Interviewer: What is the target, and where does the binder sit on it?

Designer: The target is VapC, a bacterial ribonuclease. The site is a mostly helical surface with hydrophobic side chains flanked by lysine and arginines, and a 67-residue minibinder lays two helices across it. All structures and binding outcomes here are computed predictions, and none comes from an experiment.

Interviewer: The target sequence is: MGSTVIYLLDTNTCIQYLTGRSPAVMARFKRVRRVEIALCDVVKAELYYGANKSSRREANLALYERFFSQYVSLPFDGTAAIIYGRLRATLEAVGQPIGPYDLMIAAISLANNLILVTHNVDEFSRVEGLTIEDWEV

The starting binder is: RRRRNLTPAGRREQERKRREAIENFEILKELYLEAAAETSSEEMKRELMENIGELYKDLIEELEALD

Computed backbone of the complex, before any changes:
Amino acid sequence: MGSTVIYLLDTNTCIQYLTGRSPAVMARFKRVRRVEIALCDVVKAELYYGANKSSRREANLALYERFFSQYVSLPFDGTAAIIYGRLRATLEAVGQPIGPYDLMIAAISLANNLILVTHNVDEFSRVEGLTIEDWEV
Amino acid sequence: RRRRNLTPAGRREQERKRREAIENFEILKELYLEAAAETSSEEMKRELMENIGELYKDLIEELEALD
């Protein structure tokens, strides 16, 4: 139950895949089994926001809904909330805050013991205990 | 637009990259077609098909860069 999932994708990695702009991301999607990939509801919220702002709103929504249907989406739940609160307080105390949406994604990754896939390595490397991979390299 | 003189290993690598680019395009095209099949809006279907055209244009540019 979740033991098959390995990777949680951030928003930008999803966009790189959906636009086909990163050969490296495309190669990783082909090598990794679909059941090993998770999305999360925060990433979906960001993609829905982007689609609703787009001049191609309905087409982007249809594309995203088809994409989302292929993967489990993890919630920002109570366990993630506990982790988020601890991380945010710690990072603010040392003057290195992370944007709240990114921090929620990191908390979901930690709550589920997943590898976060992101190109924003500098920001996410500040999150203690988070395992990161960058599929754009 | 000079084609590169490649070793046998370099030629195999170029061929691999060409196949990979085509495969990536086919994967995305299928996703876009599936999205189009799931909507009843003719305008949305048309726009998704136009997006496939943009993907194809990007593929052609990528293949030309490999030559």
């Amino acid at each position: 139950m979740g033991s098959t999932v390995i990777y949680l994708l951030d928003t930008n990695t999803c966009i790189q895949y959906l636009t086909g702009r990163s050969p490296a991301v495309m190669a990783r999607f082909k090598r990794v089994r679909r059941v090993e990939i998770a999305l999360c509801d925060v990433v979906k919220a960001e993609l829905y926001y982007g689609a609703n702002k787009s001049s191609r709103r309905e087409a982007n929504l249809a594309l995203y809904e088809r994409f989302f249907s292929q993967y489990v989406s993890l919630p920002f739940d109570g366990t993630a909330a506990i982790i988020y609160g601890r991380l945010r307080a710690t990072l603010e105390a040392v003057g290195q805050p992370i944007g709240p949406y990114d921090l929620m994604i990191a908390a979901i990754s930690l709550a589920n013991n997943l590898i976060l896939v992101t190109h924003n390595v500098d920001e996410f490397s500040r999150v203690e205990g988070l395992t990161i991979e960058d599929w754009e390299v | 637009r000079r084609r590169r003189n490649l070793t046998p290993a370099g030629r195999r690598e170029q061929e691999r990259k060409r196949r990979e680019a085509i495969e990536n395009f086919e994967i995305l095209k299928e996703l876009y077609l599936e999205a189009a099949a799931e909507t009843s809006s003719e305008e949305m279907k048309r726009e998704l098909m136009e997006n496939i055209g943009e993907l194809y244009k990007d593929l052609i540019e990528e293949l030309e860069a490999l030559d």

What happens in the first trial, N51M?

Designer: It is predicted to strengthen binding greatly. Asn51, on the binder's second helix, hydrogen-bonds to Arg56 in a target loop, whereas methionine packs against that arginine, and binder Glu47 slips off target Ala59. A flexible nonpolar side chain may suit the arginine's long hydrocarbon stem. This variant becomes the current lead.

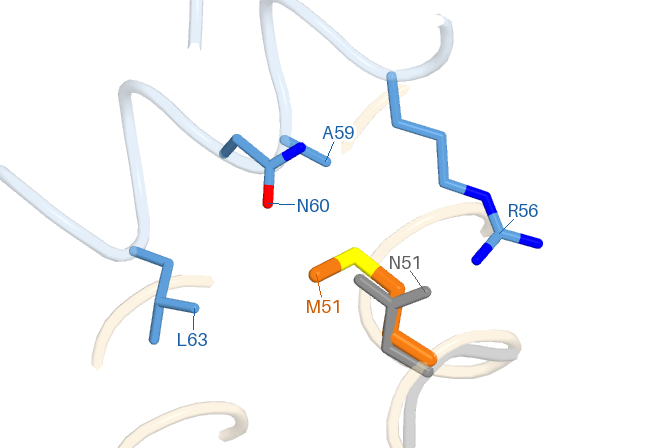
N51M with target Arg56, Ala59, Asn60 and Leu63; in close-ups the old side chain is gray, the new one orange and target residues blue. Dashes in these pictures mark polar contacts in a single prediction; the text follows the consensus of the predictions, so the two can differ.

Interviewer: How does L48W, on the same helix, compare with that lead?

Designer: It ranks lower. Leu48 rests on target Ala59, and tryptophan reaches Leu63 as well. The added contact brings no benefit, perhaps because the large ring fits poorly so close to the target helix. Leucine stays.

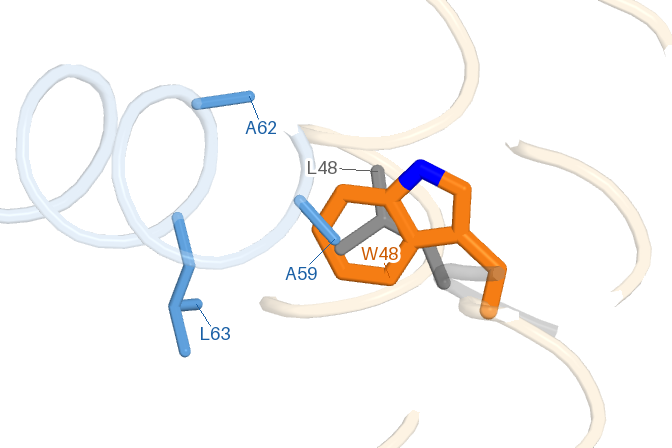
L48W beside target Ala59, Ala62 and Leu63.

Interviewer: What about L31A, on the first helix?

Designer: Computed binding goes down sharply. Leu31 lies against target Leu63 and Arg66, while alanine only grazes Leu63, and binder Ala35 loses its contact with target Ala62. A methyl group is probably too small to fill this space.

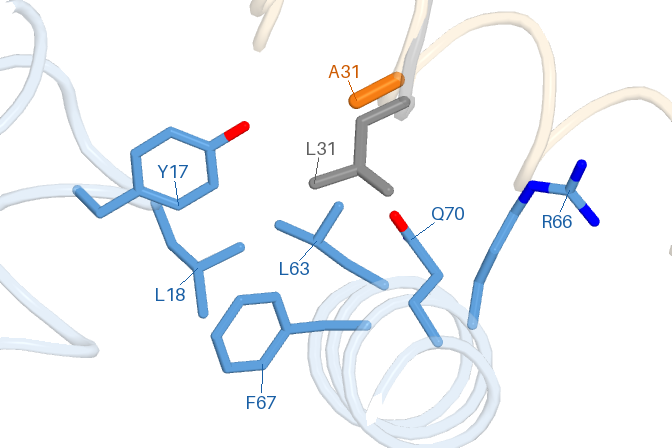
L31A among target Tyr17, Leu18, Leu63, Arg66 and Phe67.

Interviewer: And a larger side chain there, L31F?

Designer: That is predicted to be tolerated, with essentially no change. Phenylalanine keeps the contacts with target Leu63 and Arg66 and adds Leu18 and Phe67. Binder Ala35 shifts from target Ala62 to Leu63, and binder Glu38 settles against target Arg66. There seems to be room for a ring but no advantage in it, so the current lead keeps leucine.

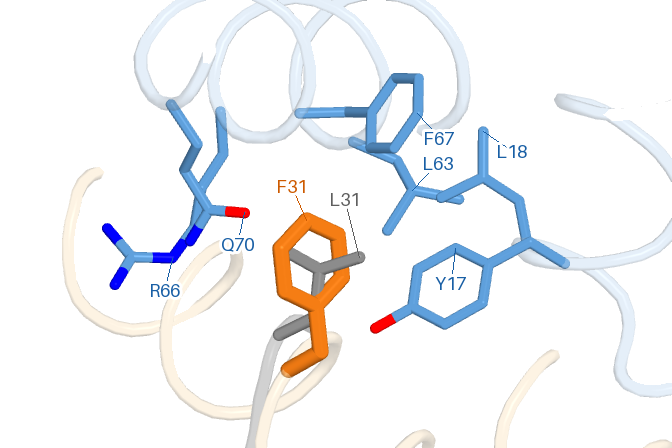
L31F among target Leu18, Leu63, Arg66 and Phe67.

Interviewer: What does the charge reversal E23K do?

Designer: It ranks about level with the current lead. Glu23, on the first helix, forms a salt bridge with target Lys30, and the new lysine simply lies alongside that residue. This suggests that the bridge contributes little. The replacement is not carried forward.

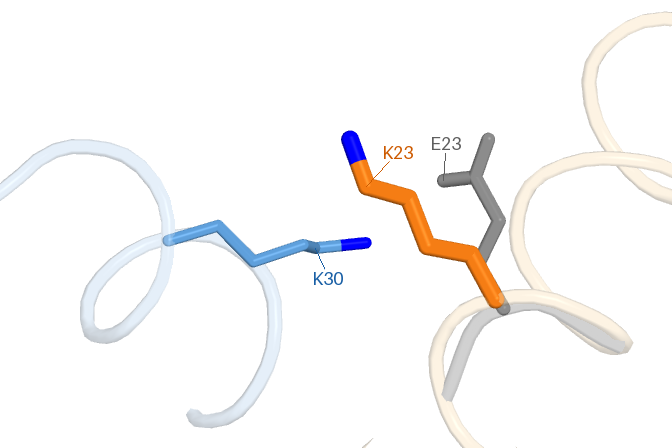
E23K next to target Lys30.

Interviewer: Farther along that helix, how does E34W fare?

Designer: It is computed to be unfavorable. Glu34 both packs against target Arg66 and pairs with its charge. Tryptophan preserves only the packing, and although binder Glu38 now also leans on Arg66, that apparently does not make up for the lost salt bridge.

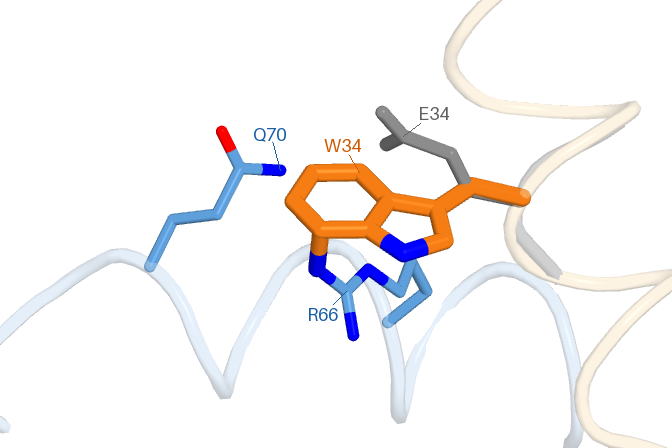
E34W with target Arg66 and Gln70.

Interviewer: What is the prediction for L28N?

Designer: It is predicted to weaken binding. Leu28, on the first helix, sits against target Leu18 and Met26. Asparagine trades those contacts for a hydrogen bond to the backbone of target Tyr17, while binder Ile27 and Leu31 pick up target Tyr17 and Phe67, respectively. The likely cost is leaving a hydrophobic patch without its nonpolar partner.

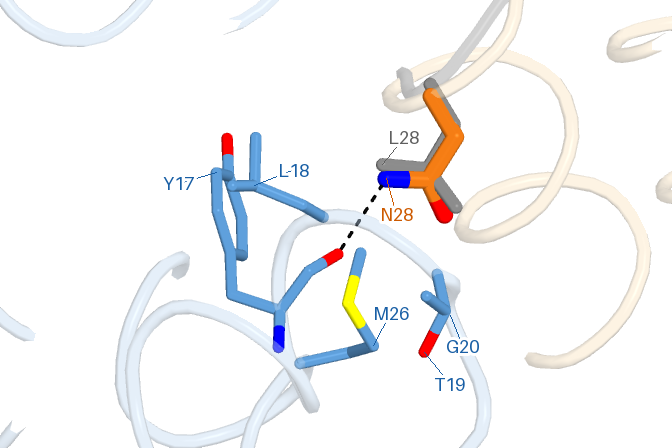
L28N near target Tyr17, Leu18 and Met26.

Interviewer: And next door, I27L?

Designer: Computed binding hardly moves. In the current lead, Ile27 contacts target Met26 and Lys30, whereas leucine only brushes them and Tyr17. Close packing at this position therefore seems dispensable. Isoleucine is retained.

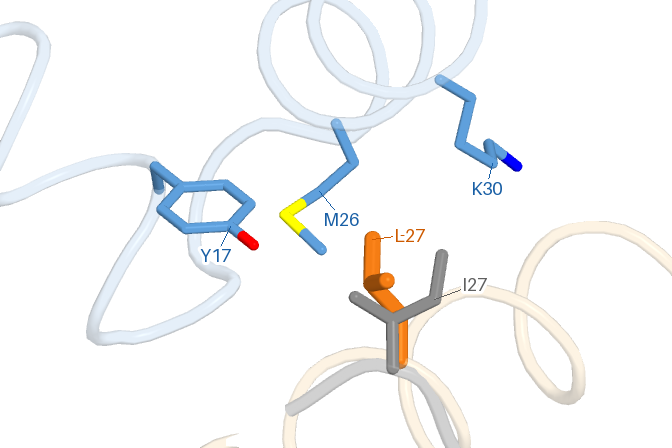
I27L with target Tyr17, Met26 and Lys30.

Interviewer: What comes of the pair E23W/E34Q?

Designer: The pair ranks lower. Trp23 lies against target Lys30, and Gln34 still packs against target Arg66 and hydrogen-bonds to it, but neither keeps the original salt bridge. The earlier single replacements make position 34 the likelier cause, though this trial cannot separate the two.

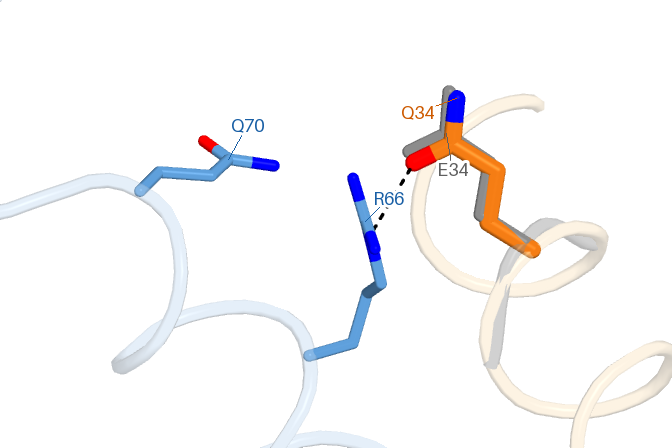
E34Q beside target Arg66 and Gln70.

Interviewer: How about E23Q/L28A?

Designer: That combination is predicted to be very damaging. Gln23 swaps the salt bridge to target Lys30 for a hydrogen bond and packing, while Ala28 loses target Met26 and scarcely reaches Leu18. New contacts from binder Ile27, Leu31 and Leu55 to target Tyr17, Phe67 and Thr19, respectively, do not compensate. Losing the leucine is a plausible cause, given L28N, but neither replacement is isolated here.

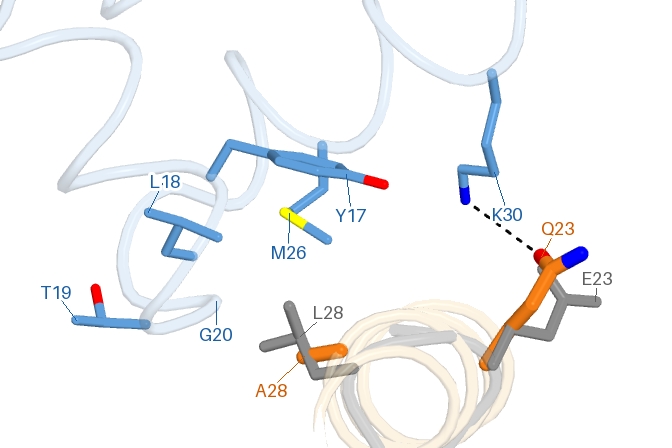
L28A and E23Q with target Tyr17, Leu18, Met26 and Lys30.

Interviewer: Where does E34Y land?

Designer: It ranks below the current lead. Tyrosine packs against target Arg66, as glutamate does, but forms no salt bridge. Aromatic rings often pair well with arginine, yet both rings tried here fall short, which suggests that the negative charge matters.

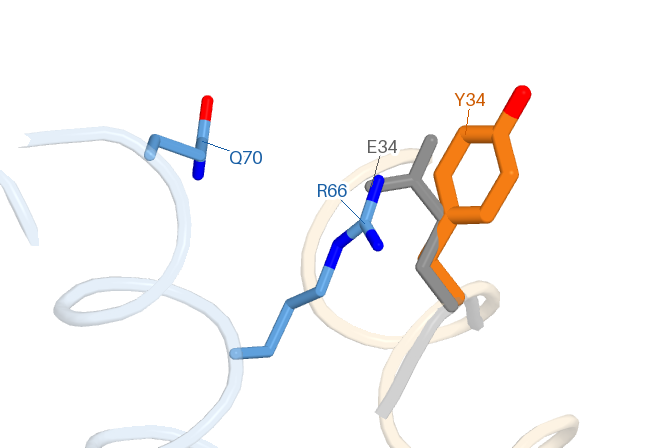
E34Y with target Arg66 and Gln70.

Interviewer: What happens with L31E?

Designer: It is computed to be strongly unfavorable. Leucine's contacts with target Leu63 and Arg66 vanish, as does that of binder Ala35 with target Ala62. Glutamate instead forms a salt bridge with target Arg33 and touches Val35, outside the original site. That points to a shifted pose, possibly because a charge is costly to bury where leucine sits.

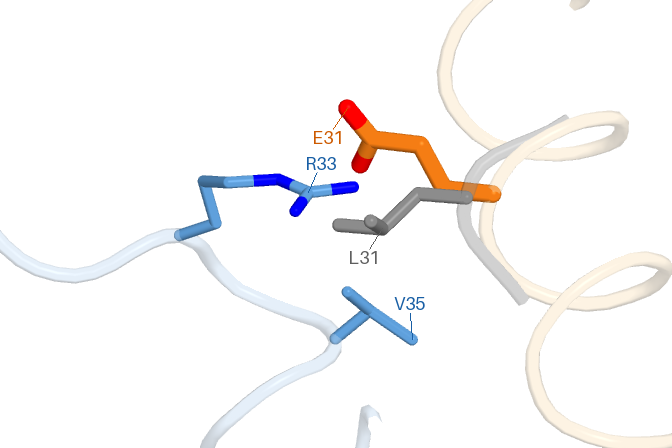
L31E with target Arg33 and Val35, the old binder laid onto the new pose.

Interviewer: And L28E/M51E, with a replacement on each helix?

Designer: Computed binding falls steeply. In the current lead, Leu28 covers target Leu18 and Met26, and Met51 lies along target Arg56. The variant cannot be placed on the target with confidence, so there are no reliable new contacts to explain the result or divide the blame.

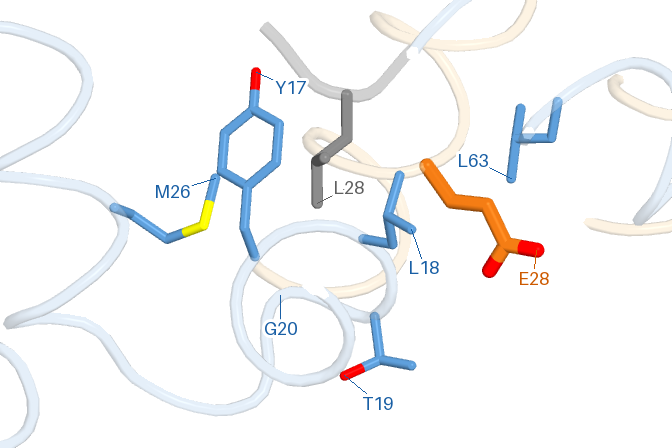
L28E with target Tyr17, Leu18, Met26 and Leu63.

Interviewer: What does Y32M do?

Designer: It is predicted to weaken binding severely. Tyr32, on the first helix, packs against target Leu63 and hydrogen-bonds to the backbone of target Leu18. Methionine keeps only the packing, although binder Ile27 gains target Tyr17 and binder Leu31 gains target Phe67. The rigid ring and its hydroxyl probably anchor the binder across both segments of the site.

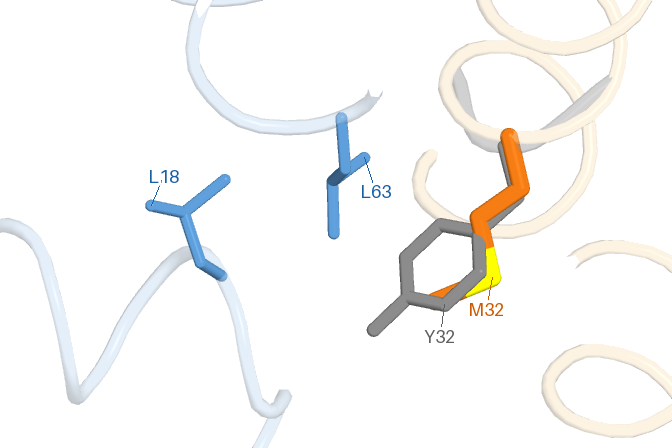
Y32M with target Leu18 and Leu63.

Interviewer: How does N24D/E47D turn out?

Designer: It is computed to be favorable and becomes the current lead. On the first helix, Asp24 keeps asparagine's contact with target Met26 and turns its hydrogen bond to Lys30 into a salt bridge. On the second, Asp47 rests against target Arg56, where Glu47 only skims Arg56 and Ala59. Both put an acid beside a basic residue, and either could account for the gain.

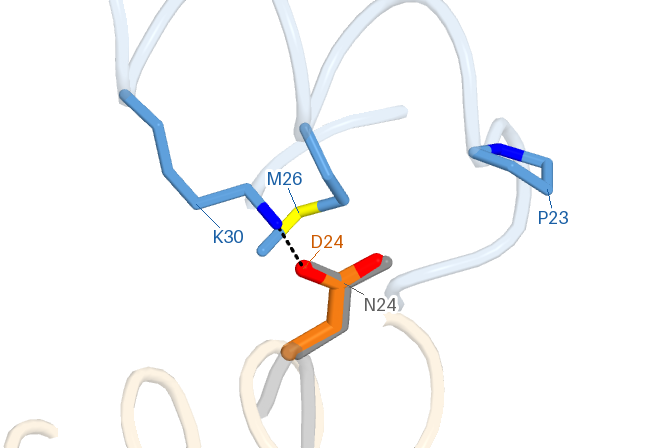
N24D near target Pro23, Met26 and Lys30.

Interviewer: From that lead, what is the effect of D24M?

Designer: It ranks far lower. Methionine still touches target Met26, but the salt bridge to Lys30 disappears, and binder Ile27 loses that lysine too. Position 24 appears to need a polar partner for the lysine, so aspartate stays.

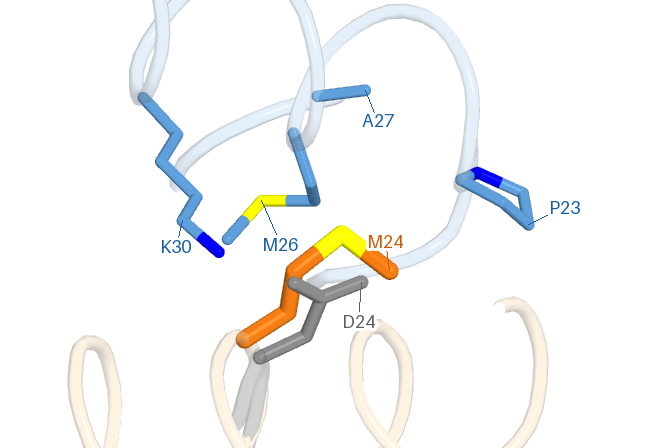
D24M with target Pro23, Met26, Ala27 and Lys30.

Interviewer: What about M44A, on the second helix?

Designer: Computed binding goes up, and the replacement joins the current lead. Just before this change, Met44 contacts only Glu58 on the target. Alanine touches both Glu58 and Ala59, and binder Ala35 gains target Leu63. A smaller side chain may let the binder settle closer to the target helix.

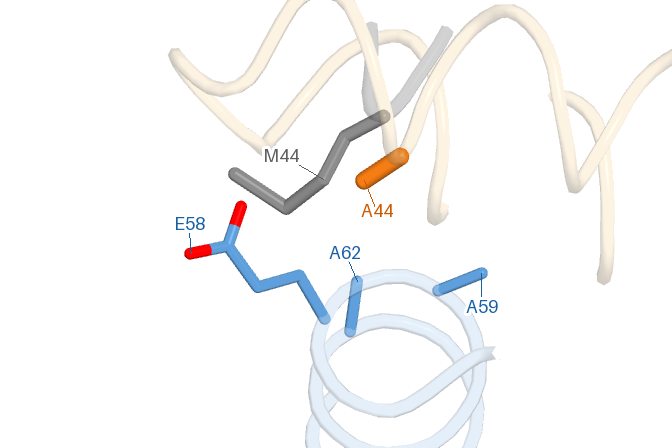
M44A beside target Glu58, Ala59 and Ala62.

Interviewer: And L31R?

Designer: It is predicted to be damaging, so leucine remains. Arginine leaves target Leu63 and Arg66 to lie against Tyr17 and Leu18, hydrogen-bonding to both backbones and to the tyrosine side chain. Its neighbors rearrange: binder Ile27 moves from target Lys30 to Met26, binder Leu28 moves from target Leu18 to Thr19 and Gly20, and binder Tyr32 loses its backbone hydrogen bond. The new bonds seem not to repay that disruption.

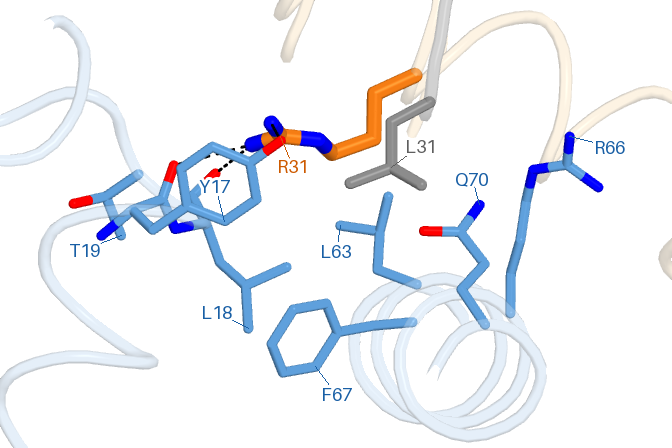
L31R among target Tyr17, Leu18, Thr19, Leu63 and Arg66.

Interviewer: Which design ranks highest overall?

Designer: The one carrying N24D/M44A/E47D/N51M, which ranks far above the start and has a confidently predicted interface. Its sequence is: RRRRNLTPAGRREQERKRREAIEDFEILKELYLEAAAETSSEEAKRDLMEMIGELYKDLIEELEALD

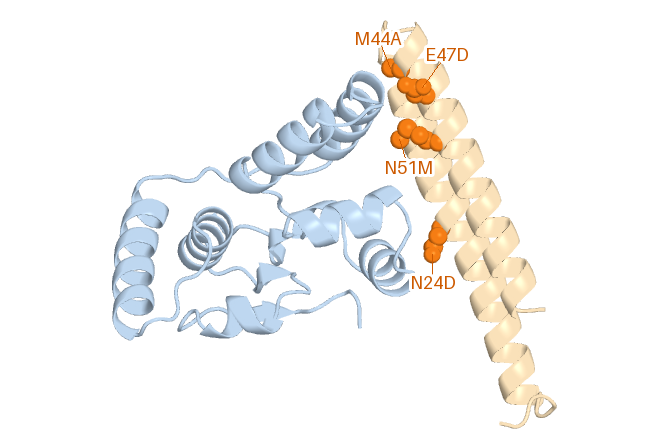
The whole final complex, with the target pale blue, the binder pale orange and side chains that differ from the start as orange spheres.

Interviewer: So what does this target want from a binder?

Designer: The predictions favor a hydrophobic center on the first helix. That means Leu28 against target Leu18 and Met26, leucine or phenylalanine at 31 against target Leu63 and Arg66, and Tyr32 bonded to the backbone of target Leu18.

Around that center, they favor acids facing the target's basic residues, notably Asp24 at target Lys30 and Glu34 at target Arg66. Binder Glu38 also pairs with Arg66, and binder Glu50 and Glu54 with target Arg56, though no trial tests them. Binder positions 23 and 27 appear more forgiving. On the second helix, the preference is for a small residue at 44, leucine over tryptophan at 48, and methionine at 51 along target Arg56, with Asp47 supported only in combination with Asp24.

The predictions argue against putting alanine or a polar or charged residue at binder positions 28 and 31, giving up the tyrosine at 32, or exchanging the acids at 24 and 34 for bulky uncharged side chains.